# Design review: a minibinder for an Aciduliprofundum TIGR00725 family protein

A phenylalanine in the target's N-terminal loop marks one end of the binding site, which continues across strands rich in isoleucine to a helix bearing leucine and arginine. The target is a TIGR00725 family protein from Aciduliprofundum, and an 86-residue minibinder meets it with two helices. All structures and binding changes here are computed, with none measured in the lab.

Target sequence: MFPIIGVIGGSTCEEEICKIAYRVGELIAKNNCILASGGLGGVMLHASKGAKDAGGLTIGILPYGKEEANPYIDIAIPTYYGMARNHLLVRSADVLIAIDGFVGTLSEISFALNEGKTVIALNSWKLEKEKITKGNYIEVSSPDEAVELALREIR

Starting binder: HDEDEDEEEAVIKALKLADKAARIIAFFEEELGFDNEELEEALIKFAEAVIKHYLRKNGLEDLYDEAFERFEEKLEELRRERRRNN

Predicted complex (target, then binder):
Amino acid sequence: MFPIIGVIGGSTCEEEICKIAYRVGELIAKNNCILASGGLGGVMLHASKGAKDAGGLTIGILPYGKEEANPYIDIAIPTYYGMARNHLLVRSADVLIAIDGFVGTLSEISFALNEGKTVIALNSWKLEKEKITKGNYIEVSSPDEAVELALREIR
Amino acid sequence: HDEDEDEEEAVIKALKLADKAARIIAFFEEELGFDNEELEEALIKFAEAVIKHYLRKNGLEDLYDEAFERFEEKLEELRRERRRNN
């Protein structure tokens, strides 16, 4: 059981969010987990960099071809599925960490919850708990808390 | 200490990893279809990388061939099941 942790977030990020993403990626790799993302910029790029810097394996599930992958992706999967490739990212991940993000990230959160996955939210969307009937949506306040909780969910 | 028990657990974990890789690839094939060599190459590289990374991290590199054979067997099993259901 080699855990795959999915990181979802925007293709651009403010400096503080980029640092958070980097630290999350670093912690994923230090805990011998594989990081999977959409393989593009912003949160995806900085999390991939953090994981690579810590000796981890990074996977990018890309909307089109391999040429779109950020420089820190070890395995680039060209889906040609466009934004719908997030469905494949969600299904590949044992647990997901959502970092900041806008409506694209919300779409991924929704897919993940509907698939019965746990999504750990770090500086991301606030959702009404009563409407979440599948999966788990858990809000945290730090990269360390996010990865620690992700590991508990995988066991 | 009991090295035989540790090796048996390691082999079991390696085989479960191979099965997991096969299930992920079979899922991608169902969702994206089978008509794309670039995708197939990437998925095989994915399986190779995941299996190698895990085995290397645990000092189990000598189990790679066995794990990859299990992955291939499981993937073919899943492909056959899909064809029967279609």

## Round 1: F28N

F28, in binder helix 1, rests against target I61, I77 and L88. In terms of predicted binding, F28N is a step backward from the starting design. The variant has no reliable pose, probably because a small polar amide cannot cover this hydrophobic patch. F28 stays.

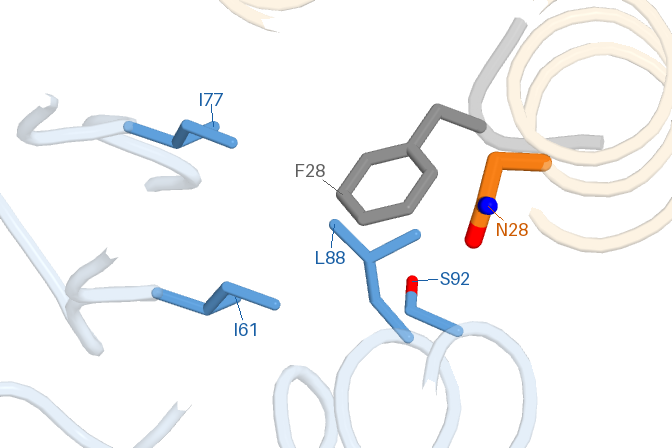
F28N beside target I61, I77, L88 and S92, with the old side chain gray, the new one orange and target residues blue. Dashes in these pictures mark polar contacts in a single prediction; only those that persist from model to model count as bonds in the text.

## Round 2: A42I

A42, in binder helix 2, touches target P78. The A42I variant is predicted to associate about as readily as the starting design. I42 still meets P78, while gains and losses elsewhere may cancel: binder E31 gains a salt bridge to target R91, for example, but binder E38 loses its hydrogen bond to target Y80. A42 stays.

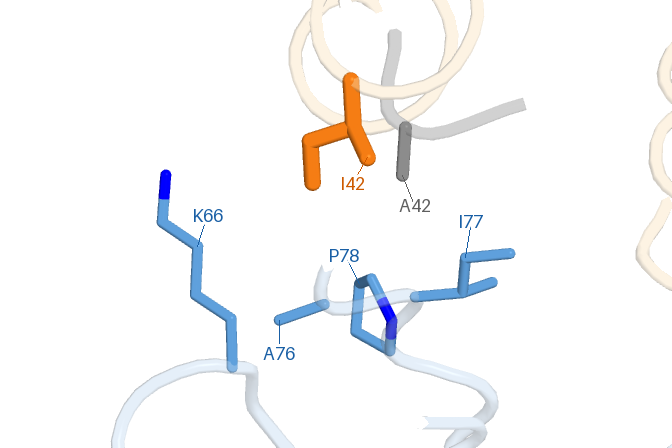
A42I beside target K66, A76, I77 and P78.

## Round 3: L32Q and V50A

Binder L32, in helix 1, contacts target T79, Y81 and L88, and V50, in helix 2, contacts target I34. Together, L32Q and V50A are predicted to disfavor binding. No dependable pose emerges. Both reduce nonpolar surface, but their effects cannot be separated, and neither is kept.

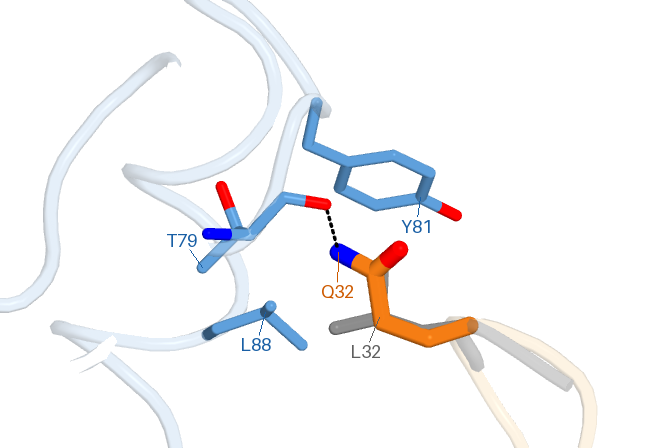
L32Q beside target T79, Y81 and L88.

## Round 4: L32D

This round changes only the leucine facing target T79, Y81 and L88. The short version for L32D: worse binding is expected. The binder's placement becomes uncertain, plausibly because burying a carboxylate against tyrosine and leucine is costly. L32 stays.

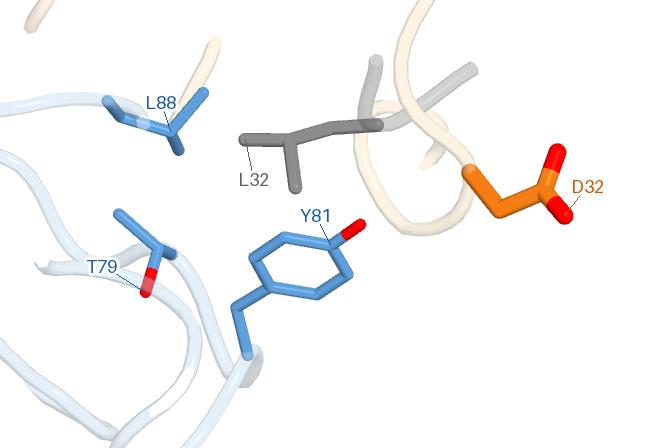
L32D laid onto the earlier pose, beside target T79, Y81 and L88.

## Round 5: F28E and E31R

Binder F28 covers target I61, I77 and L88, and nearby E31 also touches L88. In modelled binding, the F28E and E31R variant greatly underperforms the best design so far. It has no trustworthy pose and is dropped. Charge on the hydrophobic patch is a likely cause, though R31 could also repel target R91.

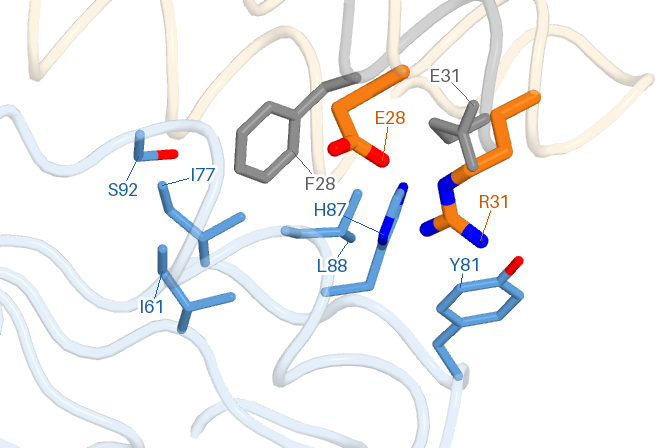
F28E and E31R laid onto the earlier pose, beside target I61, I77, Y81, H87, L88 and S92.

## Round 6: K20R and F28K

In binder helix 1, K20 hydrogen-bonds to the target's F2 backbone and forms a salt bridge with its D94, while F28 covers the I61, I77 and L88 patch. Should K20R and F28K be made, recognition of the target is predicted to deteriorate sharply. No pose is reliable, and both are dropped. Arginine preserves the charge at 20, so losing F28 is the likelier cause, though it is not isolated.

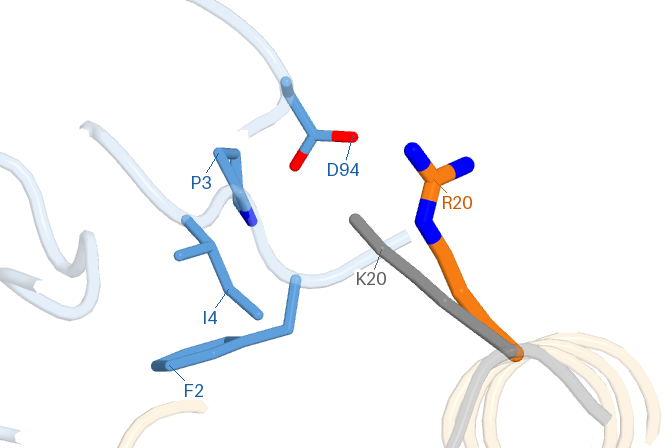
K20R laid onto the earlier pose, beside target F2, P3, I4 and D94.

## Round 7: Y54K

Y54, in binder helix 2, leans on target F2. For predicted binding, Y54K is neither a gain nor a loss. K54 touches target F2 and I34 and hydrogen-bonds to N32, but binder A42 and L43 lose contact with target P78 and I77, perhaps offsetting this. Y54 stays.

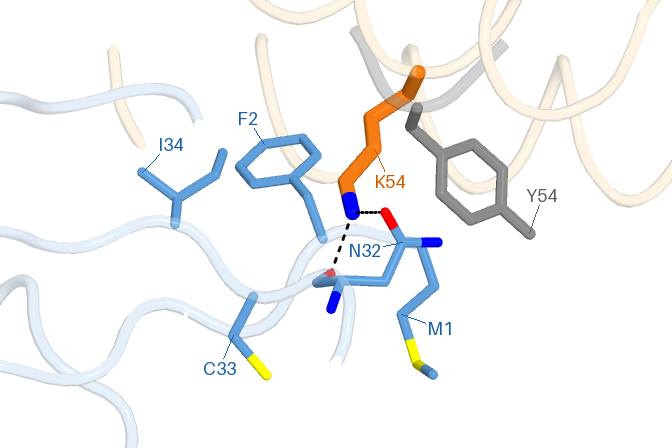
Y54K beside target M1, F2, N32, C33 and I34.

## Round 8: L17M

L17, in binder helix 1, also touches target F2. The L17M variant is expected to associate about as readily as the best design so far. Methionine makes the same contact, apparently an even exchange of nonpolar side chains. L17 stays.

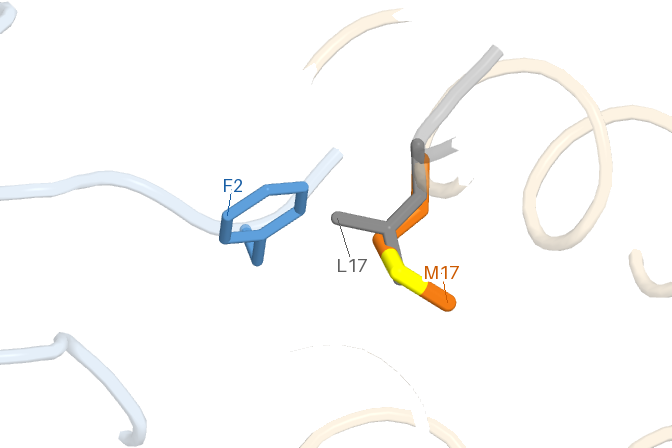
L17M beside target F2.

## Round 9: L32K and F46W

Binder L32 meets target T79, Y81 and L88, while F46, in helix 2, lies across target strand residues I59, I75 and I77. L32K with F46W disfavors modelled binding. The pose is unresolved; a buried charge, an oversized ring or both could be responsible. Neither replacement is kept.

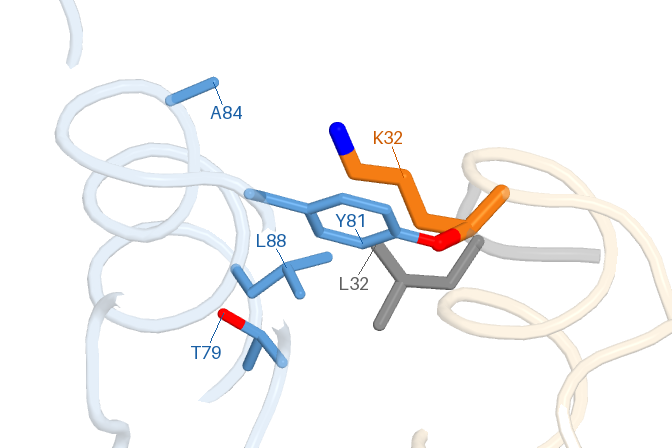
L32K beside target T79, Y81, A84 and L88.

## Round 10: K57L

K57, in binder helix 2, only grazes target N32 and G55. In short, K57L is predicted to bind better. The leucine settles against target N32, although binder K20 loses its hydrogen bond to the target's F2 backbone. A less flexible, uncharged side chain may sit more easily on this loop. K57L is carried forward.

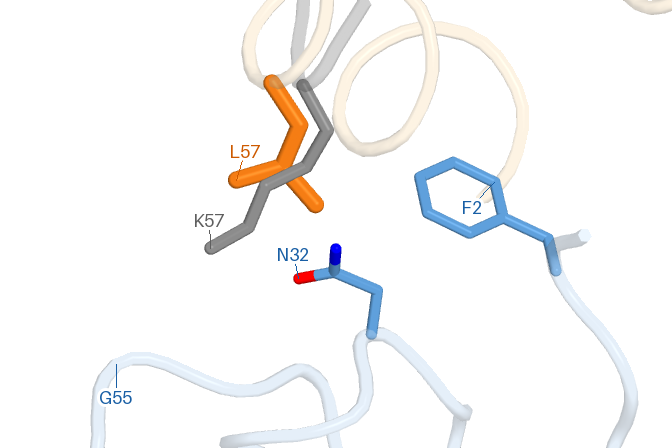
K57L beside target F2, N32 and G55.

## Round 11: Y54R

Binder Y54 still rests on target F2. The Y54R variant's computed binding underperforms the best design so far. R54 keeps F2, touches target N32 and hydrogen-bonds to its backbone, while binder L43 loses target I77. Lysine made similar trades without penalty before K57L, so the contacts do not readily explain the decline. Y54 stays.

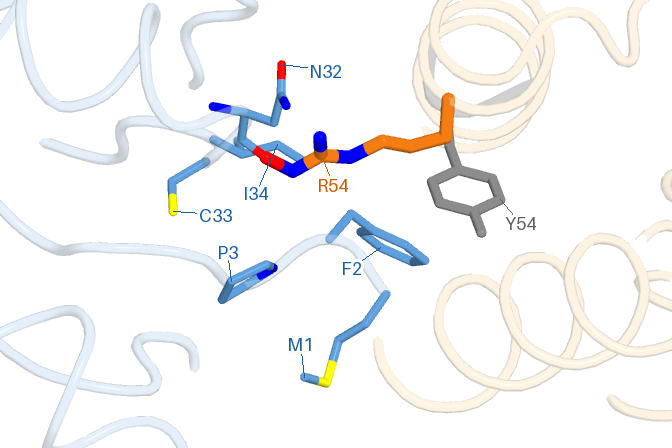
Y54R beside target M1, F2, P3, N32, C33 and I34.

## Round 12: F27L and V50A

Binder F27, in helix 1, contacts target L88 and R91, and V50 contacts target I34. With F27L and V50A, recognition of the target is expected to improve. L27 meets target R91 and S92, and A50 meets F2. Binder K20 regains its backbone hydrogen bond, and E31 forms a salt bridge with target R91. Smaller side chains may let the helices seat better, though neither can be credited alone. Both are carried forward.

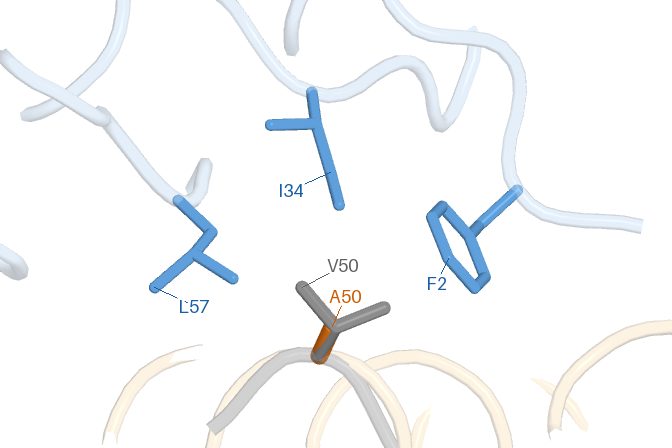
V50A beside target F2, I34 and L57.

## Round 13: L32F and L57I

Binder L32 lies against target T79, Y81 and L88, and binder L57 against target N32. For predicted binding, L32F with L57I is a large step backward. Both new residues keep the same partners, so the contacts leave the loss unexplained, though side-chain shape may matter. Both leucines stay.

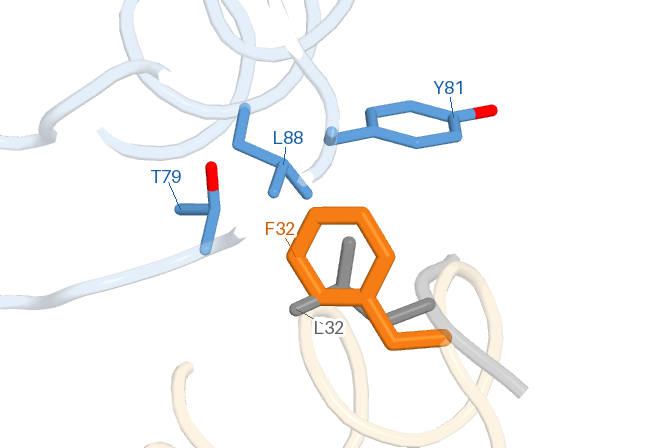
L32F beside target T79, Y81 and L88.

## Round 14: K16R and A42G

Binder K16, in helix 1, has no consistent target contact, and A42 now only brushes target K66 and I75 through P78. The K16R and A42G variant is predicted to associate less readily. R16 finds no steady partner, and G42 skims target I75 through I77. Glycine may destabilize helix 2, but its effect is not isolated. Neither is kept.

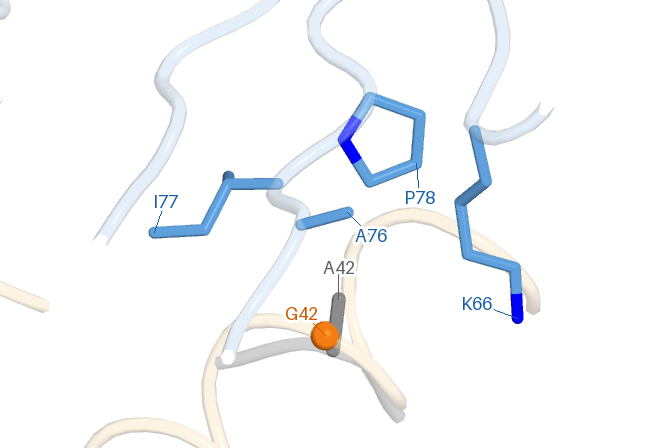
A42G beside target K66, A76, I77 and P78.

## Round 15: L27F and E38Y

Binder L27 touches target R91 and S92, while E38, in helix 2, touches target P78 and hydrogen-bonds to Y80. L27F with E38Y strongly disfavors computed binding. No credible pose remains, and both are dropped. Earlier designs accommodated F27, which casts suspicion on E38Y, although the restored ring may also fit poorly now.

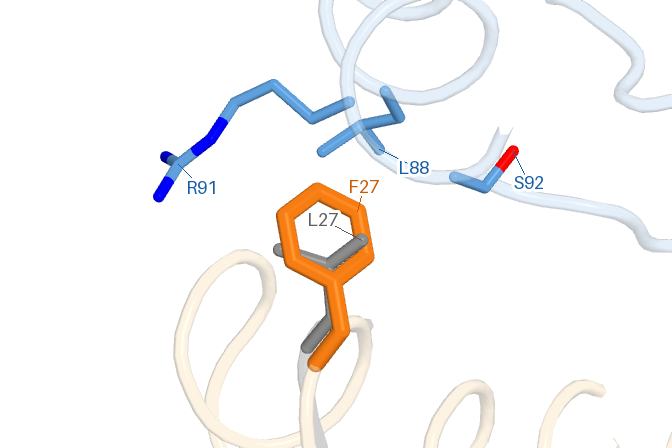
L27F beside target L88, R91 and S92.

## Round 16: L17S and H53W

Binder L17 contacts target F2, and H53, in helix 2, contacts target G56 and L57. The short version for L17S with H53W: much better predicted binding. W53 spans target F2, N32, C33, I34 and L57. S17 still touches F2, binder I24 joins it there, and K20 reaches target M1. The broad indole plausibly drives the gain by bridging loops and strands, but it is not tested alone. Both are carried forward.

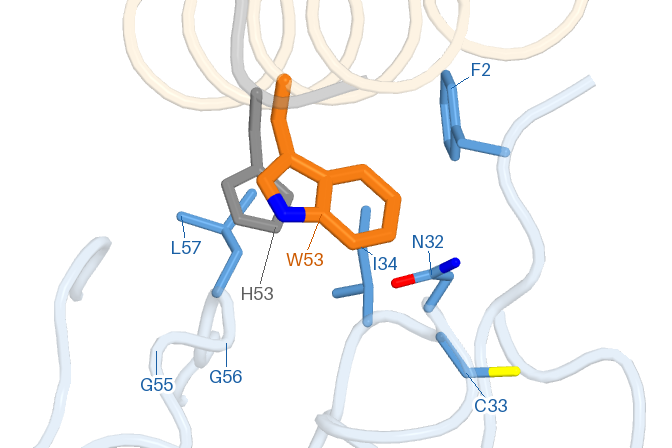
H53W beside target F2, N32, C33, I34, G55, G56 and L57.

## Round 17: K45E and F68M

Binder K45, in helix 2, sits near the like charge of target K66, while F68, in helix 3, has no steady target contact. With K45E and F68M, modelled binding parallels the best design so far. E45 touches target I75 and removes the like-charge pairing, which may have cost little. Neither is kept.

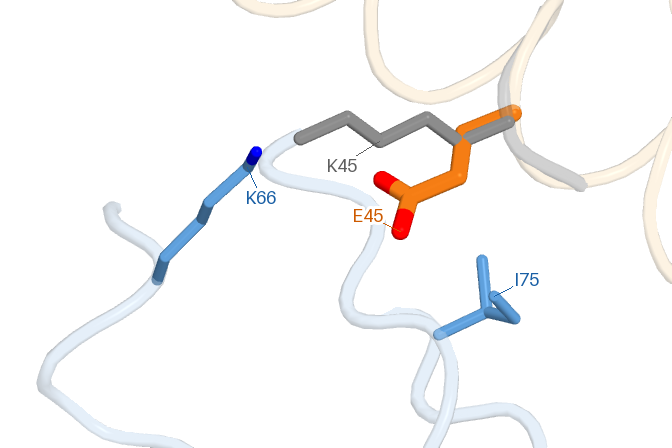
K45E beside target K66 and I75.

## The resulting design

The best design overall comes from round 16. It carries L17S, F27L, V50A, H53W and K57L, has a confidently modelled interface, and is predicted to bind far better than the start.

Final binder: HDEDEDEEEAVIKALKSADKAARIIALFEEELGFDNEELEEALIKFAEAAIKWYLRLNGLEDLYDEAFERFEEKLEELRRERRRNN

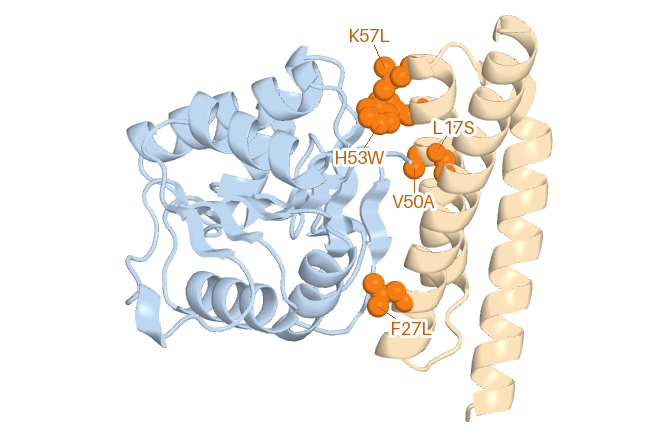
The final complex, with the target pale blue, the binder pale orange and side chains that differ from the start as orange spheres.

## What this target wants

The predictions favor surrounding target F2, here with binder S17, K20, A21, I24, F46, A50, W53 and Y54. At this end they favor a broad aromatic at binder position 53, tested together with serine at 17, and leucine at 57 against target N32.

At the other end, they favor hydrophobic binder residues: F28 on target I61, I77 and L88, and L32 on target T79, Y81 and L88. The smaller binder residues L27 and A50 are favored as a pair. Polar links complete the modelled interface, joining binder K20, E31 and E38 to target D94, R91 and Y80, respectively.

The predictions argue against polar or charged residues at binder positions 28 and 32, and against arginine at 54. E31R, L32F, E38Y, A42G, F46W and L57I also deserve caution, although each appears only within a pair predicted to weaken binding.